The target, a DUF493 family protein from an unclassified Halobacteriovorax (possibly one domain of it): MVTELEEFKALLDDQYTWPAPYLFKFIVPKEELKTLETLVEGNQITEKPSKHGKYIAVSFTAVCNSSDIVLDMYKKVSTIPGILSL

The starting nanobody: DVQLVESGGGLVQPGGSLRLSCAASGDTSFIISMGWYRQAPGKQRELVATIYNVRTIKYADSVKGRFTISRDNAKNTVYLQMNSLRPEDTAVYYCNAGDLGYGDGRYDYWGQGTLVTVSS

Co-folded model of the target and the binder:
């Protein structure tokens, strides 16, 4: 886990020159949508239900000052049951 | 529906390199994984590499250390950098995407495949 996180941070730093816009994408069970909305409040999010409504795809772009900000967002939302960070 | 288009296959000498690309188009909002499988004549299709979630990468043992998978979310594109190629890497390489948007469970989309031939 620590090695994977450091590898992901290195990938982000290789791919981006900060500050930069970063596209956050998540999929949540529909019953957890409000929890996610609260945690990412202040961003202009796009929400799309799956065909049968079991899942909601959520996305937004935020200008991030560093890869640490990106990692902090993923850590913050990781507490949501069933969330997939994409 | 999701469409996957592979590119980058070809003929290469042993020890050489190729980079495969797979672009996803259509309704891509629910793609949860992208990856590569391969199938040699007379053999079963086998996993080569996959990215599931933002940071979960898995490689087949036979390619670990030689192949690198990467993803560009903004372009809905996955890449496979293949280094130190061997004749046994010869196969049709298929892009795969796992998707949650089709129904209540996972649905897998497949590309048409791109041929990689490693031969002197």
């Amino acid at each position: 886990m620590v090695t994977e996180l450091e590898e992901f941070k290195a990938l982000l730093d290789d791919q981006y020159t900060w500050p930069a816009p970063y596209l956050f994408k998540f999929i949540v069970p529909k019953e957890e949508l409000k929890t996610l909305e609260t945690l990412v409040e202040g961003n202009q999010i796009t929400e799309k239900p799956s065909k049968h409504g079991k899942y909601i795809a959520v996305s937004f772009t935020a200008v991030c000052n560093s890869s640490d900000i990106v990692l902090d967002m993923y850590k913050k939302v990781s507490t949501i049951p069933g969330i997939l960070s994409l | 529906d999701v469409q996957l288009v592979e590119s980058g296959g070809g003929l290469v000498q042993p020890g050489g390199s190729l980079r495969l690309s797979c672009a996803a188009s259509g309704d891509t909002s629910f793609i949860i994984s992208m990856g590569w499988y391969r199938q040699a004549p007379g053999k079963q299709r086998e996993l080569v590499a996959t990215i599931y979630n933002v940071r979960t990468i898995k490689y087949a043992d036979s390619v670990k250390g030689r192949f690198t998978i990467s993803r560009d979310n903004a372009k809905n594109t996955v890449y496979l950098q293949m280094n130190s190629l061997r004749p046994e890497d010869t196969a049709v390489y298929y892009c795969n995407a796992g998707d949650l948007g089709y129904g209540d469970g996972r649905y897998d989309y497949w590309g048409q495949g791109t041929l990689v031939t490693v031969s002197s």

Residues are numbered sequentially along each chain, not by an antibody scheme. Every structure and binding effect described here was computed, not measured.

The nanobody began with Phe30 of CDR1 against the target's strands, around Ile27, Tyr55 and Ala57. CDR2 met the target's C-terminal tail, Leu84 to Leu86, and its helical residues Phe8 and Tyr74, while CDR3 lay by the target loop bearing Lys51 and His52. Each mutant was built on, and compared with, the best design so far, called the parent sequence.

The first mutant, I32V with G105K, left predicted affinity about unchanged. In CDR1, the smaller valine still packed on target Leu84 and Leu86, and position 105 in CDR3 made no lasting contact as glycine or lysine.

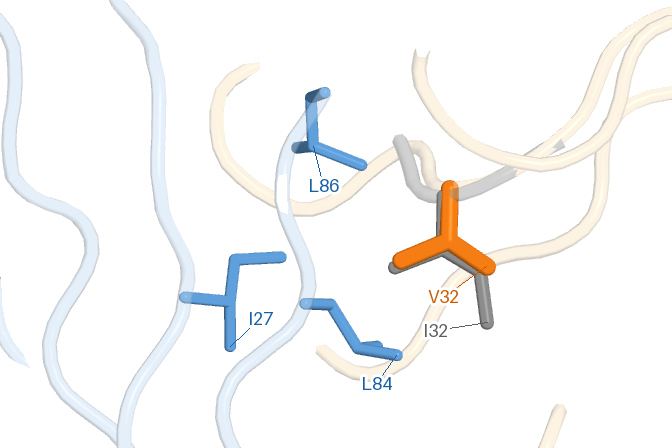
I32V beside target Ile27, Leu84 and Leu86, with the old side chain gray, the new one orange and target residues blue. The close-ups each come from a single predicted structure, whose polar contacts are dashed; some don't hold up in repeat predictions, and the text doesn't count them.

With F30I, R55K and G101W, predicted affinity fell steeply. No reliable pose emerged, so the new contacts were unknown. The edits had removed Phe30's broad contact with the strands, replaced the arginine resting on target Phe8, and added bulk where Gly101 made a backbone hydrogen bond to target Lys51.

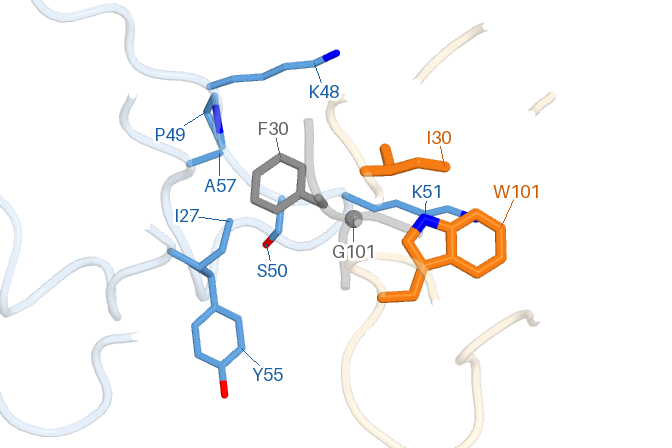
F30I and G101W with target Ile27, Lys51, Tyr55 and Ala57.

The F30L and Y52W mutant was predicted to bind much more weakly. Leucine kept target Ile27, Ser50 and Ala57 but lost Lys48, Pro49, Tyr55 and Ile56, suggesting that it could not cover the same surface as a flat ring. In CDR2, tryptophan gave up Tyr52's packing on target Leu84.

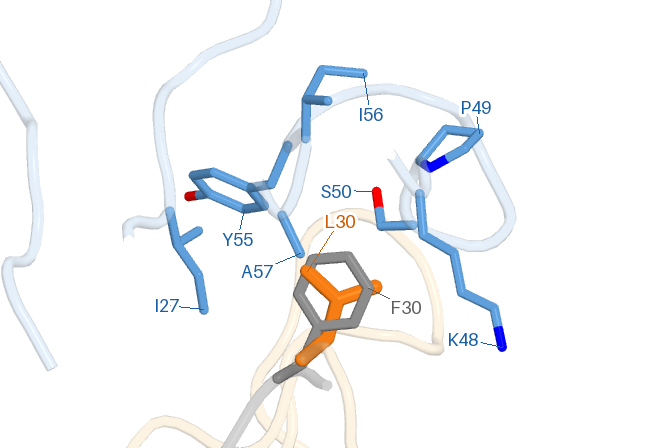
F30L among target Ile27, Pro49, Ser50, Tyr55 and Ala57.

D27E plus G103R made no real difference to predicted affinity. The longer glutamate preserved CDR1's salt bridge with target Lys48, and arginine, like the glycine before it, only grazed target His52.

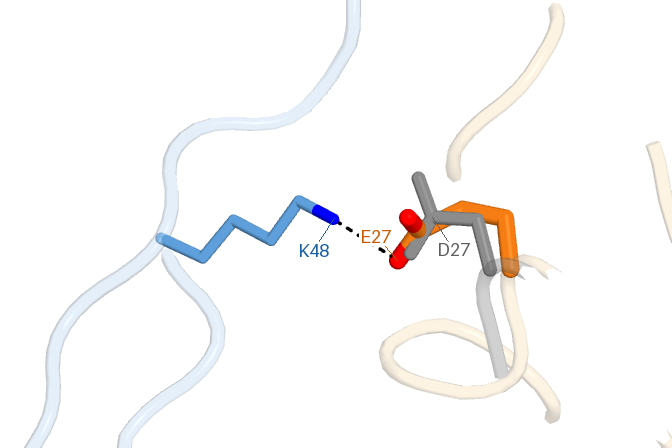
D27E next to target Lys48.

Pairing F30I with G103K lowered predicted affinity sharply, and the complex could not be modelled with confidence. Since position 103 had just accepted another long, positive side chain, losing the Phe30 ring was the likelier cause.

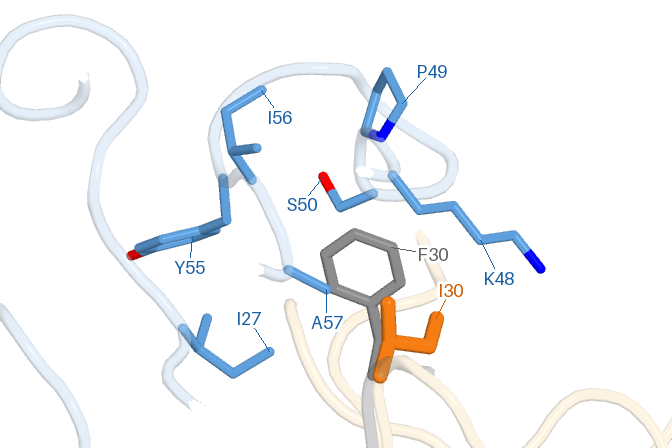
F30I with target Ile27, Lys48, Tyr55 and Ala57.

A mutant carrying F30R, V54L and Y102W was predicted to bind far more weakly, and its pose was uncertain. Arginine would bring charge to a largely nonpolar patch, and leucine might crowd Val54's place between target Phe8, Tyr74 and Leu86. Tyr102 had been only peripheral.

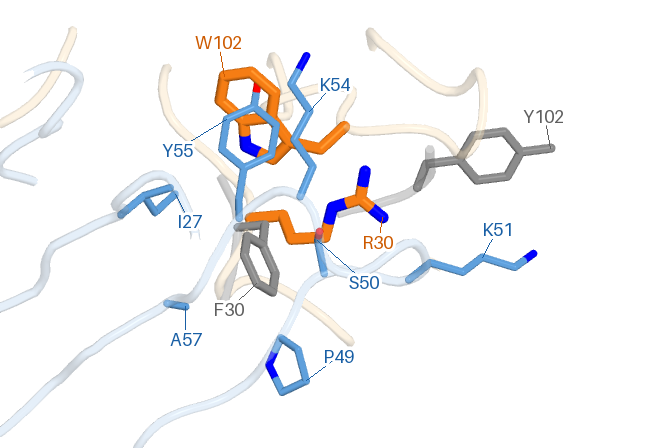
F30R and Y102W, laid onto the parent's pose, with target Ile27, Lys51 and Tyr55.

Predicted affinity held steady with T28I and G101D. Asp101 packed on target Ser50 and Lys51 and hydrogen-bonded to the latter's backbone. Meanwhile, position 28 lost its faint touch on target Lys25 and Phe30 no longer packed on target Lys48, so gains and losses may have cancelled.

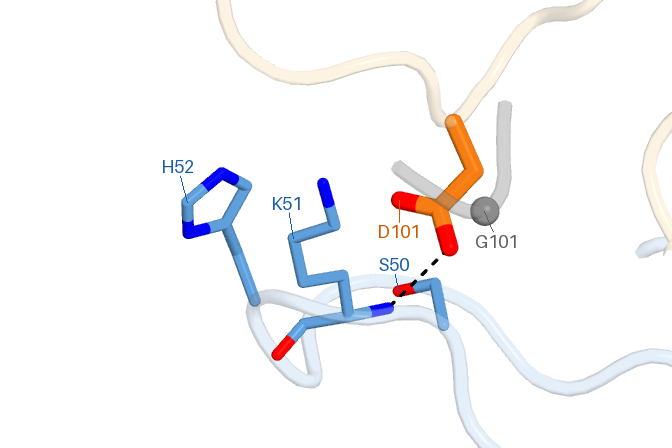
G101D beside target Ser50, Lys51 and His52.

I31F and Y52R together reduced predicted affinity. The larger residue at CDR1 position 31 still only skimmed the target. Arg52 merely brushed target Leu86 and abandoned the tyrosine's contact with Leu84, plausibly because a flexible, charged chain is a poorer partner for leucine.

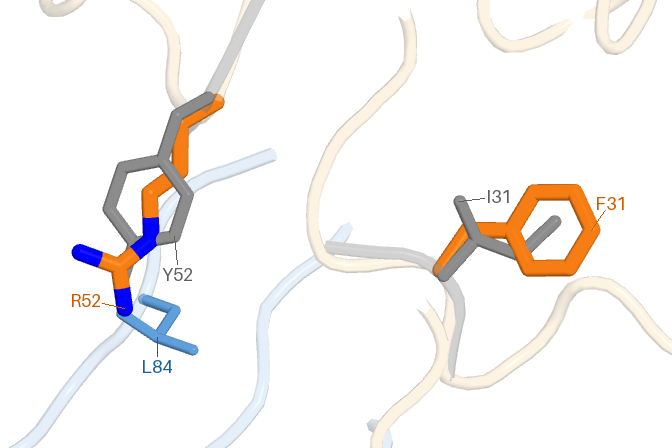
I31F and Y52R near target Leu84.

The combination of S29F, L100I and D104L was predicted to bind more weakly. Phe29 gained packing on target Lys48 and Ile100 kept target Tyr55, but Leu104 lost the aspartate's contact with target His52. That loss may have mattered, though the contacts offered no firm explanation.

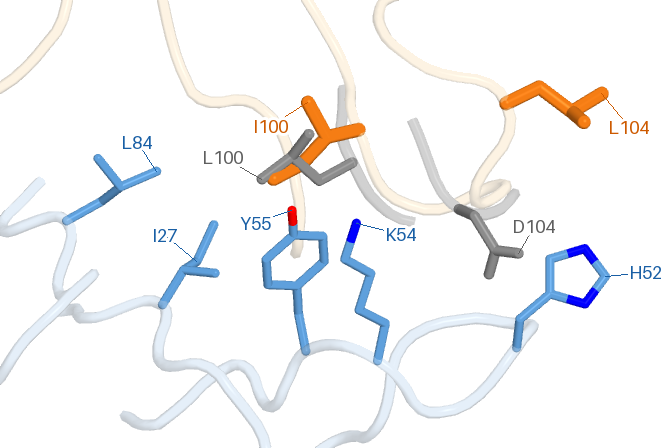
L100I and D104L with target Ile27, His52 and Tyr55.

D27R, F30L and Y52D brought a large fall in predicted affinity and left no dependable pose. Arginine would put a positive charge where Asp27 had paired with target Lys48, while the other edits stripped aromatic rings from the contacts with the strands and tail.

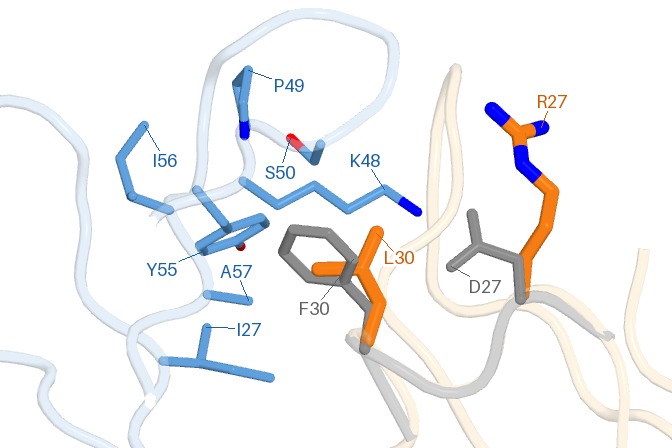
F30L and D27R, laid onto the parent's pose, with target Ile27, Lys48 and Tyr55.

With N53G, R55F and G103S, predicted affinity rose, and this mutant became the parent sequence. Arg55 had packed on target Phe8, whereas phenylalanine also reached Leu5, a sensible match for a hydrophobic helix surface. Gly53 surrendered the asparagine's hydrogen bond to the backbone of target Ser85, and Ser103 remained marginal. The added packing probably helped, although no edit was tested alone.

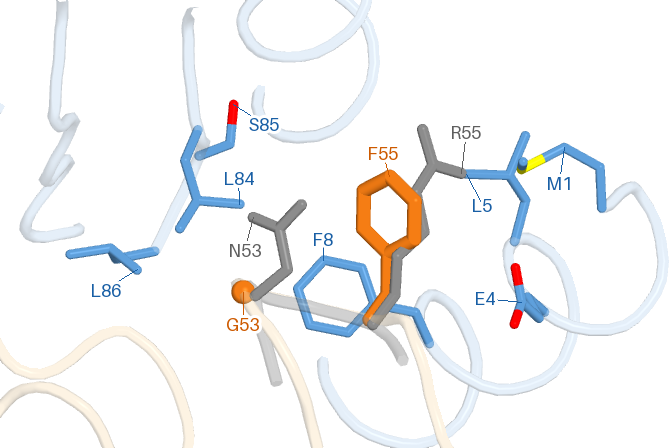
R55F and N53G with target Leu5, Phe8 and Ser85.

Adding V54A and L100M gave a mutant predicted to bind more tightly, and both edits were carried forward. Alanine stopped packing on target Phe8 and Ser85 but kept Tyr74, Leu86 and the backbone hydrogen bond with Ser85. In CDR3, the longer, flexible methionine reached target Ile27 as well as Tyr55. Binder Thr56 also gained a hydrogen bond to target Glu4, perhaps because a smaller residue 54 let CDR2 settle differently.

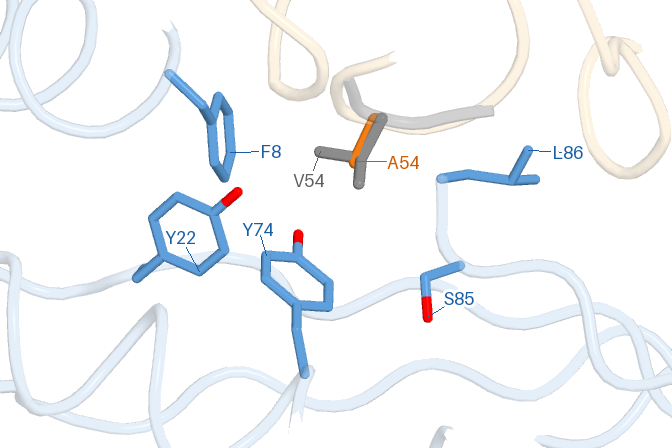
V54A among target Phe8, Tyr74, Ser85 and Leu86.

Predicted affinity dropped a long way with I31Y, I32H and G53S. The more polar histidine lost Ile32's packing on target Leu84, while Tyr31 and Ser53 made only glancing contacts. Binder Tyr52 also left Leu84, and Thr56 lost its bond to target Glu4. New packing by binder Ala54, Met100 and Asp104 apparently did not compensate.

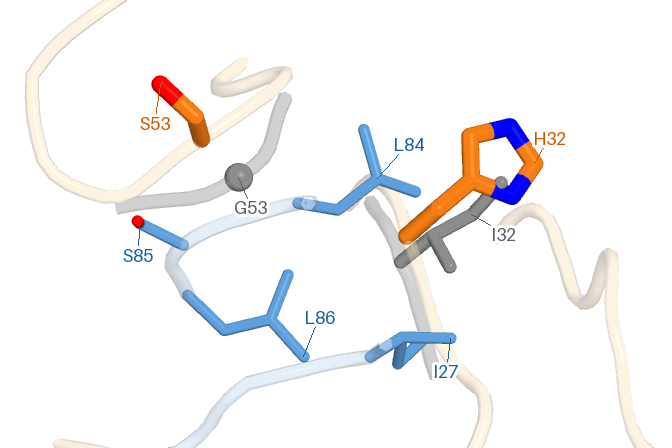
I32H and G53S with target Ile27, Leu84, Ser85 and Leu86.

The F30I and I32F mutant was predicted to bind much more weakly and could not be placed reliably. Both positions stayed hydrophobic, which suggested that shape mattered: a ring at the position facing target Leu84 did not make up for removing one from the strands.

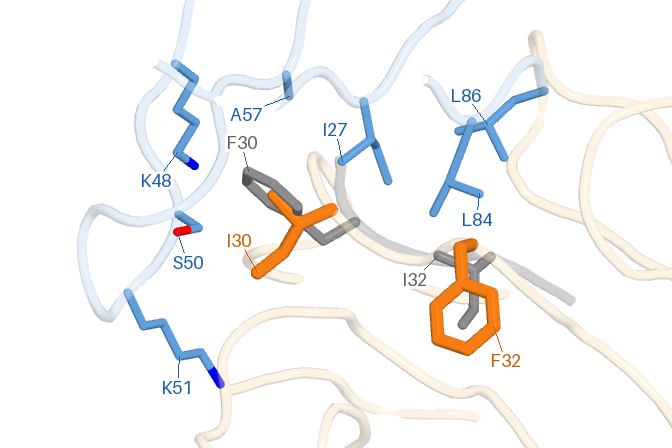
F30I and I32F with target Ile27, Ala57, Leu84 and Leu86.

G53N, F55R and M100L restored three starting residues, and predicted affinity fell heavily. Asn53 regained its hydrogen bond to target Ser85, but Arg55 lost the ring's contacts with target Leu5 and Tyr74, and Leu100 lost target Ile27. The hydrophobic packing therefore seemed worth more than the recovered bond.

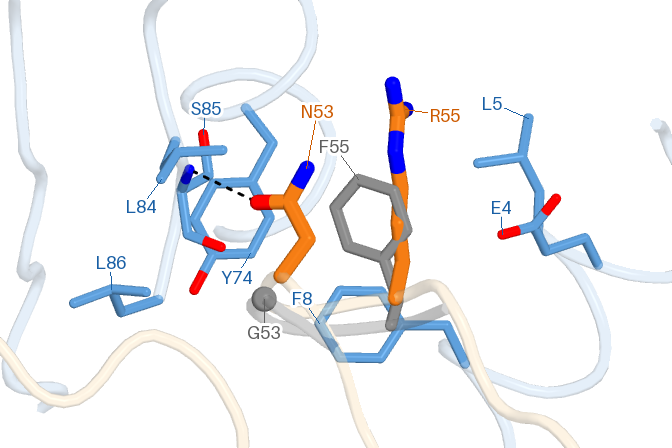
F55R and G53N with target Leu5, Phe8, Tyr74 and Ser85.

For D27P, Y102R and D104E, the prediction was far weaker binding, in a different pose. Proline could not form the salt bridge with target Lys48, Arg102 lost the tyrosine's packing on target Lys51, and Glu104 made no stable contact. With the whole binder shifted, cause and consequence were hard to separate.

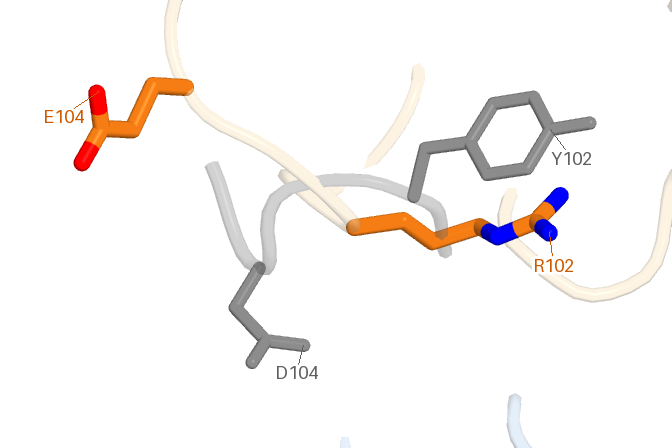
Y102R and D104E, with the parent laid onto the new pose and no target residue close enough to draw.

S29R, I32V and Y52P cut predicted affinity severely. Arg29 brought its positive charge close to target Lys48, and Pro52 lost the contact with target Leu84. Binder Thr56 and Met100 also let go of target Glu4 and Ile27, respectively. Val32, tolerated earlier and still packing on the tail, was the least likely culprit.

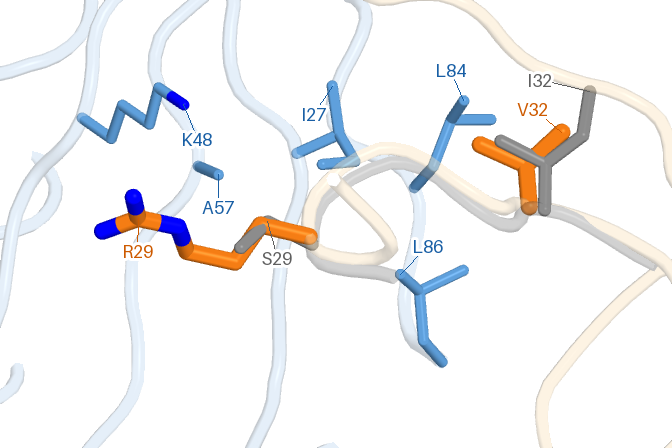
S29R and I32V with target Lys48, Leu84 and Leu86.

A mutant with F30A, Y52K and G101D was predicted to bind far more weakly, with no trustworthy pose. Asp101 had been tolerated before, so suspicion fell on the loss of the rings that had covered the target's strands and Leu84.

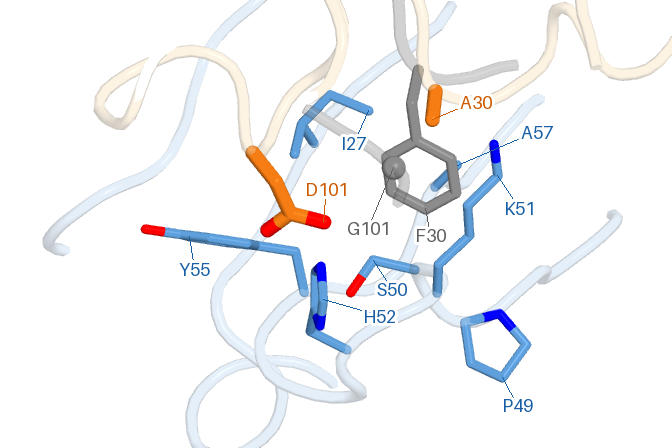
F30A and G101D with target Ile27, Ser50, Lys51 and Tyr55.

I57R with G101D raised predicted affinity, and both edits were kept. In CDR2, Ile57 had only skirted the target's first helix, but arginine packed on its Glu7 and Leu11, fitting neighbors for a long chain with a positive tip. Asp101 again packed on target Ser50 and Lys51, hydrogen-bonding with the latter. Binder Tyr59 gained a hydrogen bond to target Glu7 and framework Thr68 met Leu11, although binder Arg71 came near the like-charged target Lys25. The earlier neutral result with G101D hinted that I57R contributed more, without isolating it.

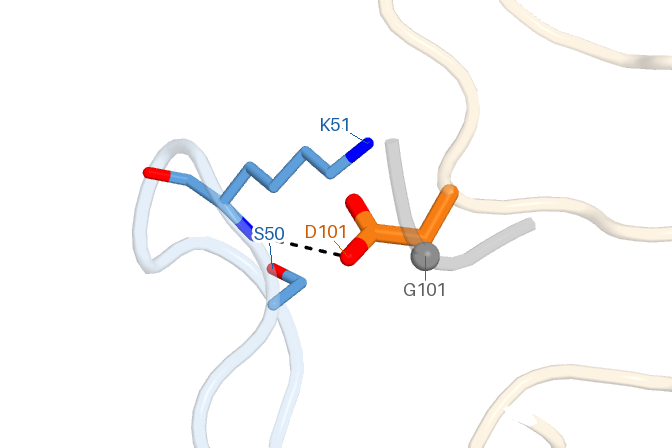
G101D beside target Ser50 and Lys51.

That mutant was the best design overall, with a confidently modelled interface, and was predicted to bind far more tightly than the starting nanobody. It carried N53G, V54A, R55F, I57R, L100M, G101D and G103S.

Its sequence: DVQLVESGGGLVQPGGSLRLSCAASGDTSFIISMGWYRQAPGKQRELVATIYGAFTRKYADSVKGRFTISRDNAKNTVYLQMNSLRPEDTAVYYCNAGDMDYSDGRYDYWGQGTLVTVSS

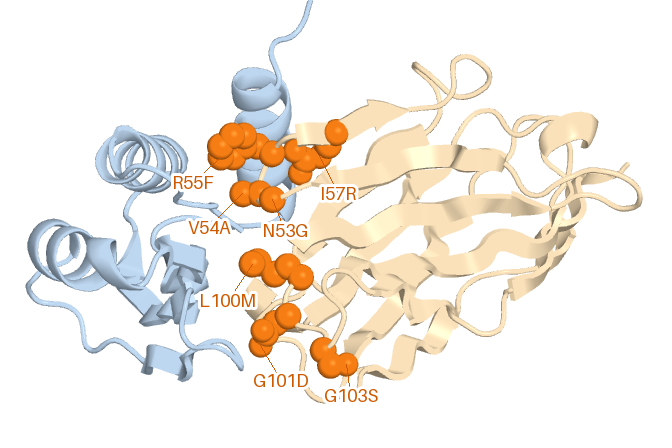
The whole final complex, with the target pale blue, the binder pale orange and side chains changed from the start as orange spheres.

Against this target, the predictions favored phenylalanine at binder position 30, spread across the strands; every mutant that replaced it fared far worse, though always alongside other edits. They favored tyrosine at 52 and isoleucine or valine at 32 against the tail, with a small residue at 54 keeping the backbone bond to target Ser85. Along the first helix, the preferred combination was an aromatic ring at 55, arginine at 57, and hydrogen bonds from binder Thr56 and Tyr59. On the strand side, it was an acid at 27 for target Lys48, methionine at 100 for target Ile27 and Tyr55, and glycine or aspartate at 101 by target Lys51.

The predictions disfavored positive charge near target Lys48, polar replacements against target Leu84, and trading hydrophobic coverage for a lone hydrogen bond. Larger side chains at the fringe, such as binder positions 31, 103 and 105, brought no evident benefit.